# Shaping a nanobody interface against cytidine deaminase

Target, cytidine deaminase: MSIQLTSEKFYTLRDKVLYARTKAYCPYSKFFVGAVILTKDGDYVSGCNVENSSYGGTICAERTAVVKSISEGIPKEDWVCLAVIGGHEKIVSPCGICRQFLSEFVPGHFPVIMFSGDGSRHKLMTMNELLPENFNSEFL

Starting nanobody, numbered sequentially along the chain: QLQLVESGGGLVQAGGSMRLSCAASGTSDIYYVGWHRQAPGKQRELVAKILFEITDLDDSVKGRFTISRDNTKNTVYLQMNSLKVEDTAVYYCAAYVLGKNSEAYWGQGTQVTVSS

Predicted starting complex, target first:
Amino acid sequence: MSIQLTSEKFYTLRDKVLYARTKAYCPYSKFFVGAVILTKDGDYVSGCNVENSSYGGTICAERTAVVKSISEGIPKEDWVCLAVIGGHEKIVSPCGICRQFLSEFVPGHFPVIMFSGDGSRHKLMTMNELLPENFNSEFL
Amino acid sequence: QLQLVESGGGLVQAGGSMRLSCAASGTSDIYYVGWHRQAPGKQRELVAKILFEITDLDDSVKGRFTISRDNTKNTVYLQMNSLKVEDTAVYYCAAYVLGKNSEAYWGQGTQVTVSS
């Protein structure tokens, strides 16, 4: 049961994050990114990057998925992992802003799956690996 | 309550192999597991992790170590091949359980000693 279910969720994640990327609004950079948060109940919460002509107003795919999950009332404790896919043949990792933003909601061991642009390759990293010595609420 | 027990450590000659086990007992299935190690005088470091069937190894052990799981036994394995003296450490597994208890659960550790 668990091995078969595990494989199915991985391939569904890959397909969902690929699809999420197709919805991105990136007329300036043409760099399309998709992201998906998987929950313990089997929900896939997708996000995509939304560019602005003032680039500082751009929201990344990862943040889109996070804010959607929060606004829809999905408890952050139920988040299993985040998947992300860029439009580049190489594996693209979250930018520093997205790493810091995500770190507010998830523990240091939270897994992030980063796909190559065609979904054929992946890398798994934790939030602690992506953002060591992060700024957090203990400094406030 | 989830409890983790590491086993399989001991003394091995350099170039040898060893398999560590992280067995879970309690009410939760292991979902995400990281193998860590702490050499004398060093900080604890993550060397291997597994989520679903996706694995990732630290560069220092890539090609020599593999991580796997057996869900029917609630056990995660670390297969260590081509062992080096530098691999001498206490090895810990850490498991993470979803929901309100998102804290890491640690085992007590198992000693691996690689002699030349």
């Amino acid at each position: 049961m668990s091995i078969q279910l595990t494989s199915e969720k991985f391939y569904t994640l890959r397909d969902k994050v690929l699809y999420a990327r197709t919805k991105a609004y990136c007329p300036y950079s043409k760099f399309f990114v998709g992201a998906v948060i998987l929950t313990k109940d089997g929900d896939y919460v997708s996000g995509c990057n939304v560019e602005n002509s003032s680039y500082g107003g751009t929201i990344c795919a990862e943040r889109t998925a996070v804010v959607k999950s929060i606004s829809e009332g999905i408890p952050k404790e139920d988040w299993v992992c985040l998947a992300v896919i860029g439009g580049h043949e190489k594996i693209v990792s979250p930018c520093g802003i997205c790493r810091q933003f995500l770190s507010e909601f998830v523990p240091g061991h939270f897994p992030v799956i980063m796909f190559s642009g065609d979904g054929s390759r992946h890398k798994l990293m934790t939030m602690n690996e992506l953002l060591p010595e992060n700024f957090n609420s203990e400094f406030l | 309550q989830l409890q983790l027990v590491e086993s399989g450590g001991g003394l091995v000659q350099a170039g040898g192999s060893m398999r560590l086990s992280c067995a879970a007992s309690g009410t939760s299935d292991i979902y995400y597991v990281g193998w860590h190690r702490q050499a004398p005088g060093k900080q604890r470091e993550l060397v291997a992790k597994i989520l679903f069937e996706i694995t990732d190894l630290d560069d220092s052990v890539k090609g020599r170590f593999t991580i796997s799981r057996d869900n029917t036994k609630n056990t995660v394995y670390l297969q260590m091949n081509s062992l080096k003296v530098e691999d001498t450490a206490v090895y810990y597994c850490a498991a993470y359980v979803l929901g309100k208890n998102s804290e890491a659960y640690w085992g007590q550790g198992t000693q691996v000693t690689v002699s030349s």

Every structure and binding outcome here is a computer prediction, not a measurement.

## CDR1, CDR2 and CDR3 side chains

Problem: The first step applies Y32->L/L98->I to the starting nanobody. What follows from removing a ring in CDR1 and moving a branch point in CDR3?

Solution: The pair is predicted to boost binding and becomes the current lead. Binder L32 keeps the tyrosine's contact with target H109 but loses target T126. Position 98 stays against target K40 and trades target V80 for I3, while binder F52 gains target I113. The nonpolar surfaces may fit more closely, but neither mutation can be credited alone.

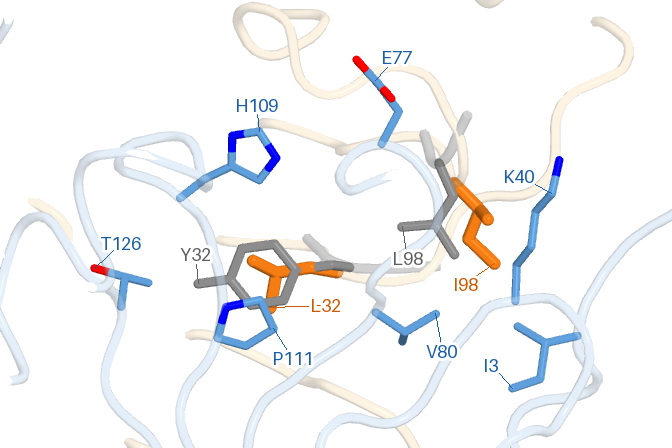
Y32->L/L98->I near target I3, K40, V80, H109 and T126, with old side chains gray, new ones orange and target residues blue. Only one of the repeated predictions is pictured each time, with dashes for its possible hydrogen bonds; only those that persist from model to model count as bonds in the text.

Problem: How does the current lead respond to K49->W/I98->Q, in CDR2 and CDR3?

Solution: The calculation strongly disfavors this step, and it is dropped. Binder K49 lies along target L124, M125 and T126 and forms a salt bridge with target E129, while binder I98 rests on target I3 and K40. The variant cannot be placed reliably, so its contacts are unknown, but tryptophan has no charge with which to rebuild that bridge.

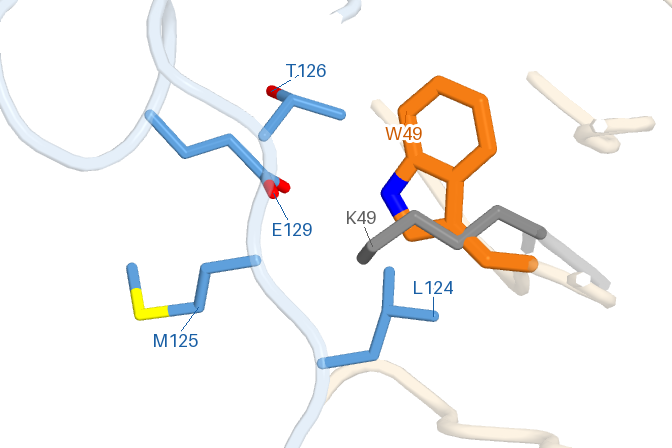
K49->W beside target L124, M125, T126 and E129.

Problem: What happens when Y31->R/F52->N replaces aromatic residues in CDR1 and CDR2 with polar ones?

Solution: The variant is inferior by the score and is set aside. In the current lead, Y31 meets target L5, V80 and P111, and F52 meets target L5, L38, C81 and I113. The variant docks differently: R31 only grazes the target, and N52 lies by target Q4 and L5, hydrogen bonding to the latter's backbone. That bond probably cannot repay the lost hydrophobic burial.

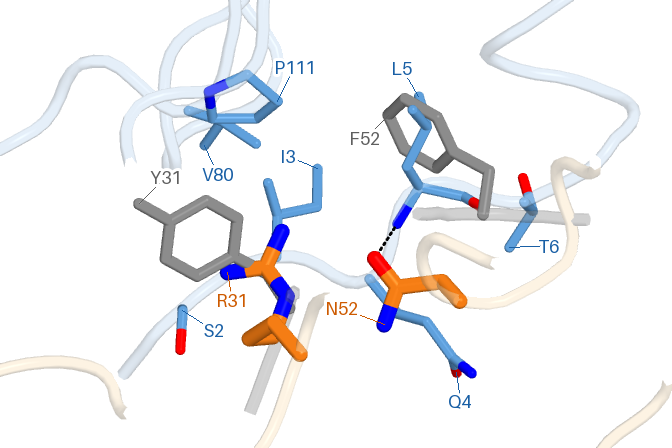
Y31->R/F52->N with target S2, I3, Q4, L5, V80 and P111.

Problem: D56->N removes a charge from CDR2 while keeping nearly the same shape. Does it matter?

Solution: It is predicted to diminish binding, so D56 stays. The aspartate forms a salt bridge with target K123, though it also sits near the like charge of target E129. Asparagine retains only the packing against target L124. Losing the attraction seems to cost more than relieving the repulsion returns.

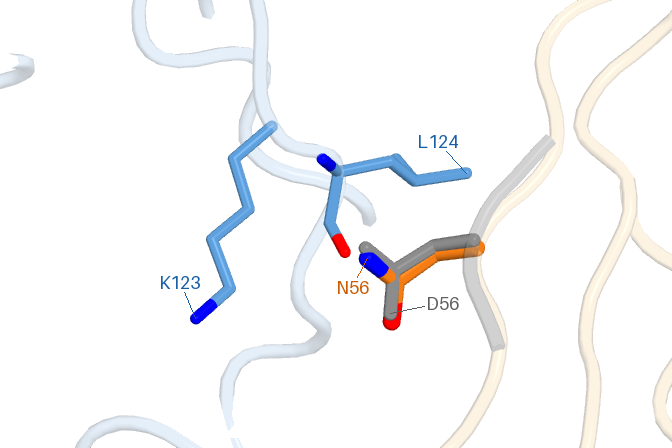
D56->N next to target K123 and L124.

## CDR3 and its surroundings

Problem: What does shrinking a CDR3 side chain with Y96->V do?

Solution: The calculation favors it, and V96 enters the current lead. Valine touches target H109, as tyrosine does. Elsewhere, binder Y31 gains a hydrogen bond to the backbone of target V80 and binder L32 reaches target P111, although some other contacts lapse. The smaller residue may let neighboring loops settle differently.

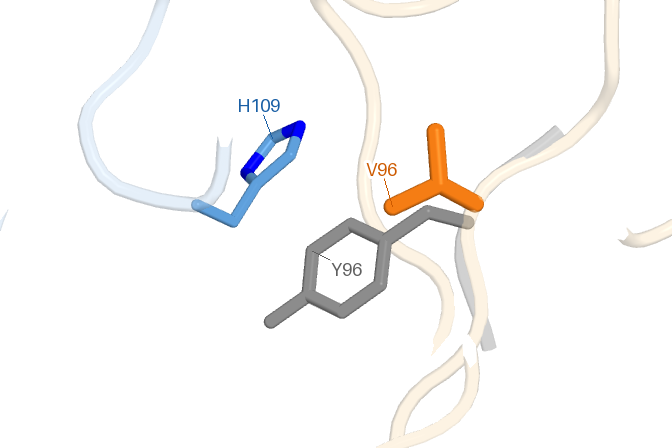
Y96->V beside target H109.

Problem: I98->L/G99->R restores the original leucine and puts a long cation beside it. How does this step fare?

Solution: It is inferior by the score and is not kept. Binder I98 now packs against target L5 and K40, whereas leucine only skims that region. R99 forms no salt bridge with nearby target E77, and binder Y31 loses its bond to target V80. A complementary charge in the neighborhood does not guarantee a pairing.

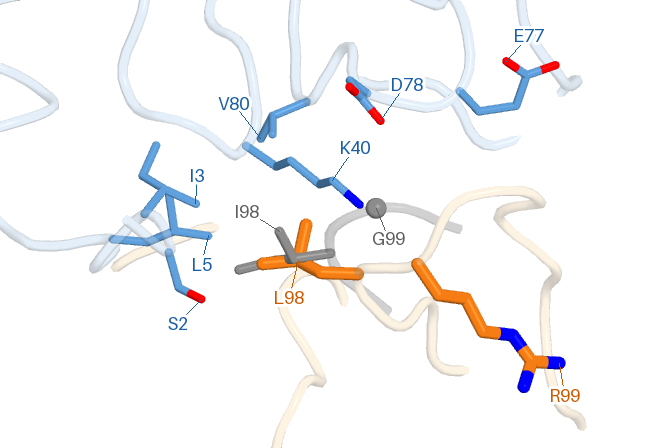
I98->L/G99->R among target I3, L5, K40, E77, D78 and V80.

Problem: Proline restricts a backbone and glycine frees it. What comes of Y31->P/N101->G, in CDR1 and CDR3?

Solution: This step is predicted to diminish binding sharply, and the current lead stands. Binder N101 hydrogen bonds to the backbone of target K76, E77 and W79, and its own backbone also bonds to target H109. Neither G101 nor P31 holds a lasting contact, and binder S102 loses its bonds to target E77. The collapse of this network is a plausible cause, though proline may contribute.

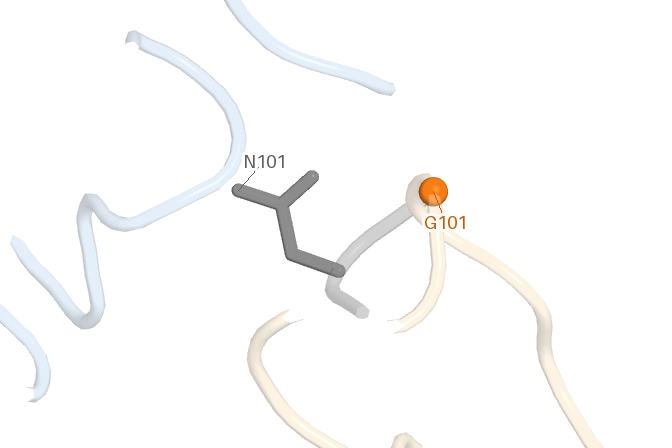
N101->G, with the old binder laid onto the new pose.

Problem: How about D56->L/S102->N, which makes a CDR2 site nonpolar and enlarges a polar one in CDR3?

Solution: The pair is heavily disfavored by the calculation and is discarded. Binder D56 pairs with target K123, and binder S102 bonds to target E77 through both backbone and side chain. No dependable pose emerges for the variant. Leucine cannot make the salt bridge and asparagine may not fit where serine does, but their effects cannot be separated.

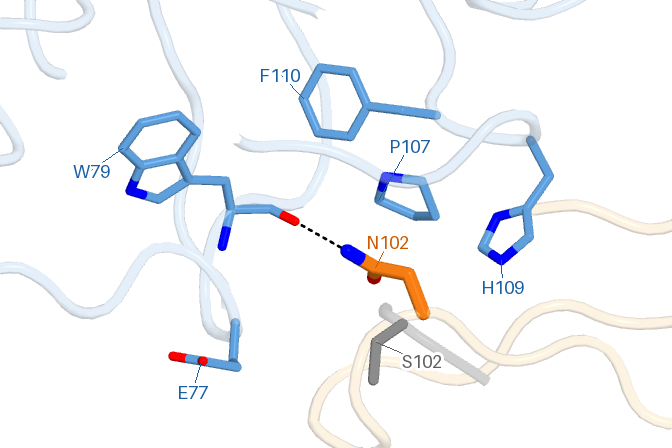
S102->N with target E77, W79, P107, H109 and F110.

## Around the target's N-terminal segment and strands

Problem: What is the effect of L51->I/A104->V, which places beta-branched residues in CDR2 and CDR3?

Solution: The result is superior by the score and becomes the current lead. Position 51 keeps target P111 and L124 and exchanges target I113 for L5. V104 packs against target H109, which alanine hardly reaches. Binder F52 also gains target K9, L13 and I113, so part of the benefit may come from reseating that ring.

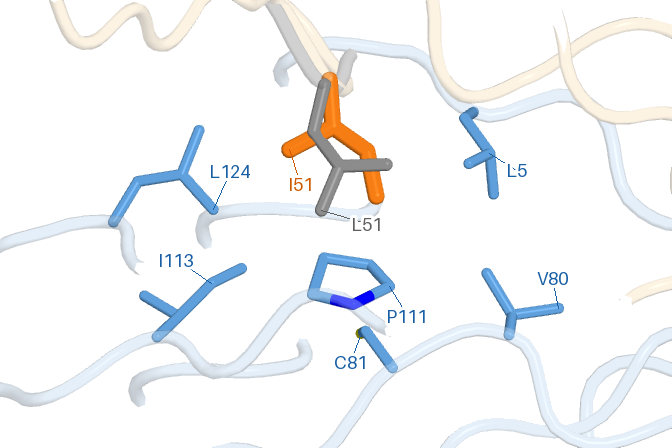
L51->I among target L5, V80, C81, P111, I113 and L124.

Problem: D29->S/I98->P removes a CDR1 charge and stiffens CDR3. Which way does the prediction go?

Solution: The calculation disfavors it, so neither mutation is carried forward. Position 29 only brushes target S2 with either side chain. Proline gives up the isoleucine's packing on target I3 and scarcely reaches target K40, and binder N101 loses a backbone bond to target E77. The contacts point toward proline as the likelier cause.

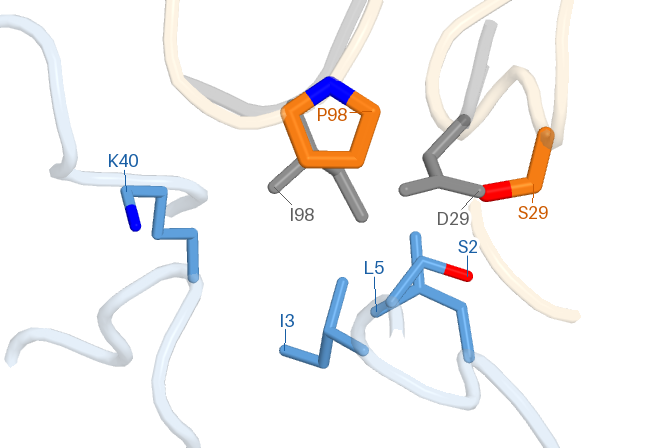
D29->S/I98->P near target S2, I3, L5 and K40.

Problem: What does trimming one carbon from CDR1 with I30->V change?

Solution: The variant is about level by the score, and I30 stays. Isoleucine has no persistent target contact here, and valine merely grazes target Q4. This conservative swap at the rim appears to have little to gain or lose.

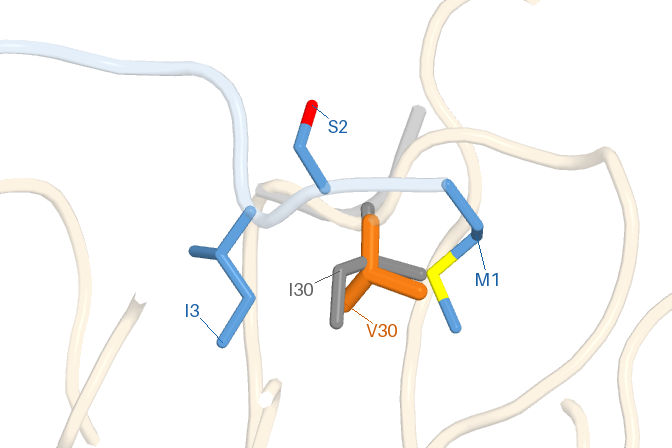
I30->V with target M1, S2 and I3.

Problem: And how does the same trim fare in CDR2, as I54->V?

Solution: Predicted binding is essentially unchanged, and the current lead keeps I54. Both side chains touch target F10 and H122, with valine meeting target L124 in place of I113. One hydrophobic contact seems to substitute for another.

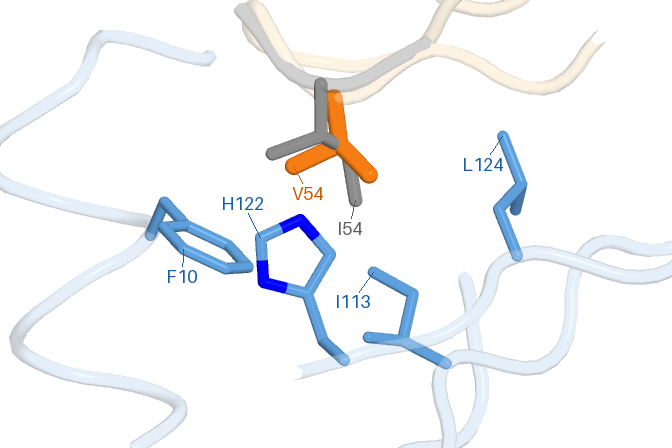
I54->V beside target F10, I113, H122 and L124.

Problem: I98->Q/N101->H gives CDR3 a different set of hydrogen bonding groups. What is the result?

Solution: It is far inferior by the score and is rejected. Q98 bonds to the backbone of target I3 but leaves target K40. H101 keeps bonds to target E77, W79 and H109 but not K76, and binder S102 again lets go of target E77. The network may depend on asparagine's exact geometry, although glutamine could share the blame.

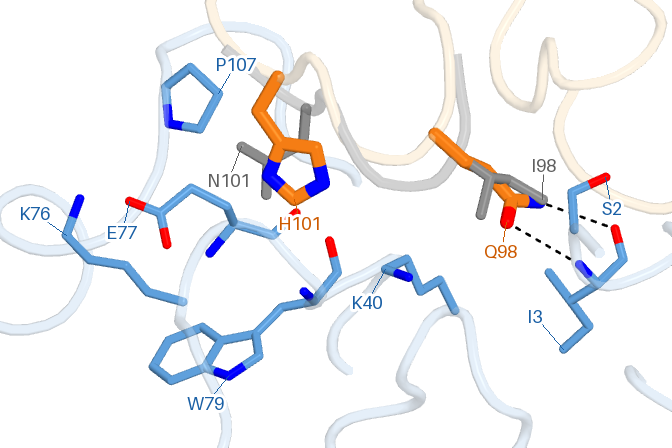
I98->Q/N101->H with target I3, K40, K76, E77, W79 and P107.

## The CDR2 face and neighboring CDR1

Problem: Suppose I51->W/F52->N moves the aromatic ring one position along CDR2. How does the design respond?

Solution: Binding is predicted to diminish greatly, so the current lead is retained. Binder F52 occupies a pocket lined by target L5, K9, F10, L13, L38, C81 and I113. In the variant's altered pose, N52 reaches only target L5 and the backbone of I3. W51 adds target V80 and C81 to the isoleucine's contacts, which apparently cannot compensate for the vacated pocket.

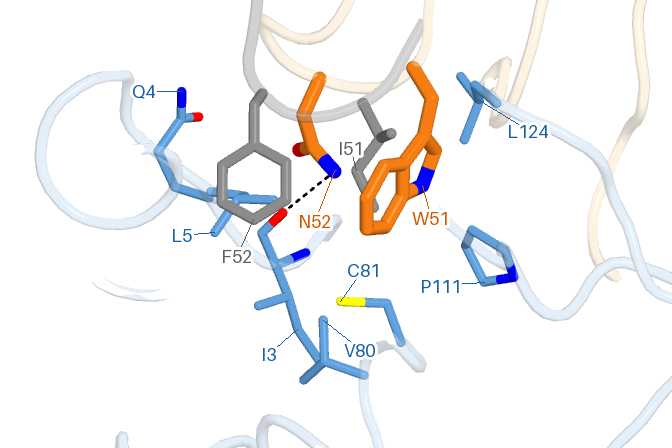
I51->W/F52->N among target I3, L5, V80, C81, P111 and L124.

Problem: What if K49->Y/D56->I exchanges two CDR2 charges for more hydrophobic side chains?

Solution: The calculation strongly disfavors the exchange, and it is not adopted. Binder K49 still pairs with target E129, whereas D56 now rests on target L124 without its earlier salt bridge. The variant has no trustworthy pose to inspect. Losing the lysine's charge pair is a reasonable suspect, but both mutations may matter.

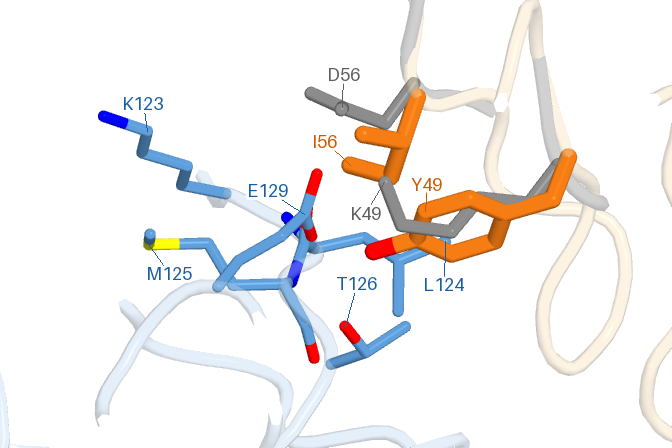
K49->Y/D56->I laid onto the earlier design's pose, beside target K123, L124, M125, T126 and E129.

Problem: Y31->T/I54->V combines a smaller CDR1 residue with the valine tried earlier. What do they do together?

Solution: They are predicted to boost binding, and both join the current lead. T31 keeps the tyrosine's contacts with target L5 and V80, and V54 again meets target F10, H122 and L124. Since I54->V alone makes little difference, threonine probably supplies the gain, by itself or with valine. The contacts do not explain why, and binder L32 even loses target H109 and P111.

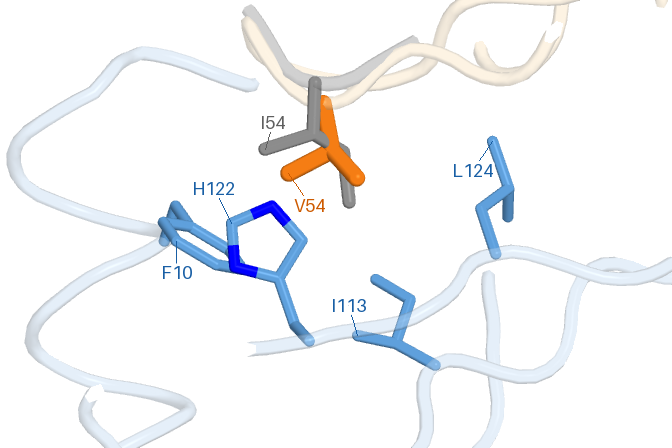
I54->V with target F10, I113, H122 and L124.

Problem: F52->I keeps this CDR2 position hydrophobic but makes it aliphatic. How does it compare?

Solution: It is much inferior by the score, so F52 remains. Isoleucine holds target L5, K9 and F10 but misses L13, L38, C81 and I113. The binder shifts, and despite new contacts from its E53 and R69, its N101 loses bonds to the backbone of target K76 and E77. This single mutation suggests that the pocket needs the ring's size and shape as well as its hydrophobicity.

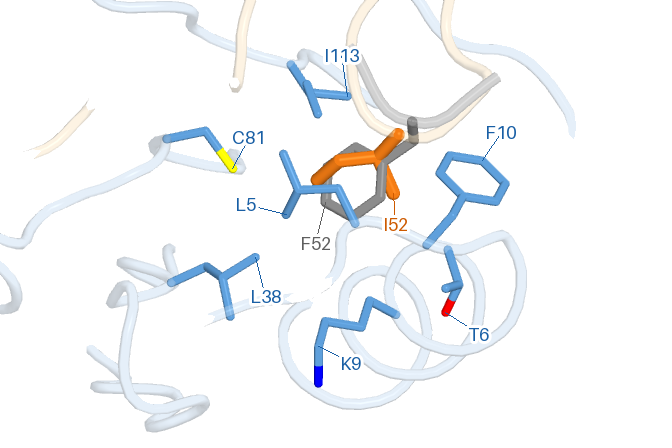
F52->I among target L5, K9, F10, L38, C81 and I113.

Problem: What does K49->W do in CDR2 with no accompanying mutation?

Solution: It is predicted to diminish binding severely, and K49 is kept. Lysine suits this site, with a hydrocarbon stem along target L124, M125 and T126 and a charged tip at target E129. With tryptophan, the model finds no convincing placement. This mutation is enough to cause the drop, whether through lost charge, added bulk or both.

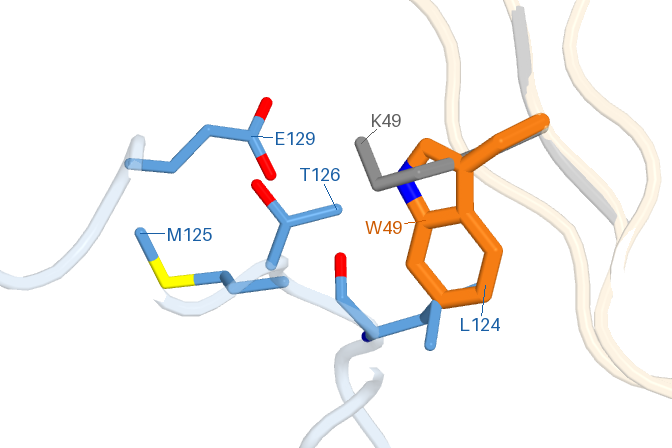
K49->W laid onto the earlier design's pose, near target L124, M125, T126 and E129.

## The whole interface

The best design carries Y31->T/Y32->L/L51->I/I54->V/Y96->V/L98->I/A104->V. It is far superior to the start by the score, and its interface is predicted with confidence.

Final sequence: QLQLVESGGGLVQAGGSMRLSCAASGTSDITLVGWHRQAPGKQRELVAKIIFEVTDLDDSVKGRFTISRDNTKNTVYLQMNSLKVEDTAVYYCAAVVIGKNSEVYWGQGTQVTVSS

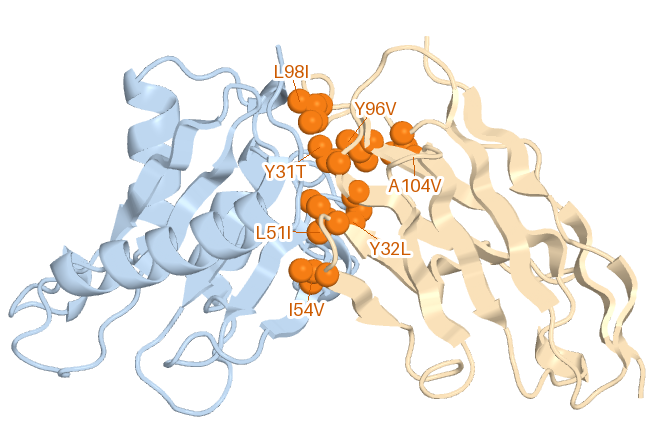
The final complex, with the target pale blue, the binder pale orange and side chains that differ from the start as orange spheres.

The predictions favor three anchors on the binder. F52 supplies an aromatic ring for the largely hydrophobic pocket between the target's N-terminal helix and its strands. K49 supplies a slender cation for target E129. N101 and S102 supply small polar groups that bond around target E77, although they are only tested alongside other mutations.

Around these, the predictions favor compact, branched binder residues: T31 against target L5 and V80, I51 against target P111 and L124, valine or isoleucine at 54 against target F10, I98 against target K40, and V96 and V104 against target H109. Aspartate is preferred at binder position 56. The changes to avoid are an aromatic residue at 49, a smaller or polar residue at 52, and CDR3 mutations that loosen the packing at 98 or disturb the hydrogen bonds at 101 and 102.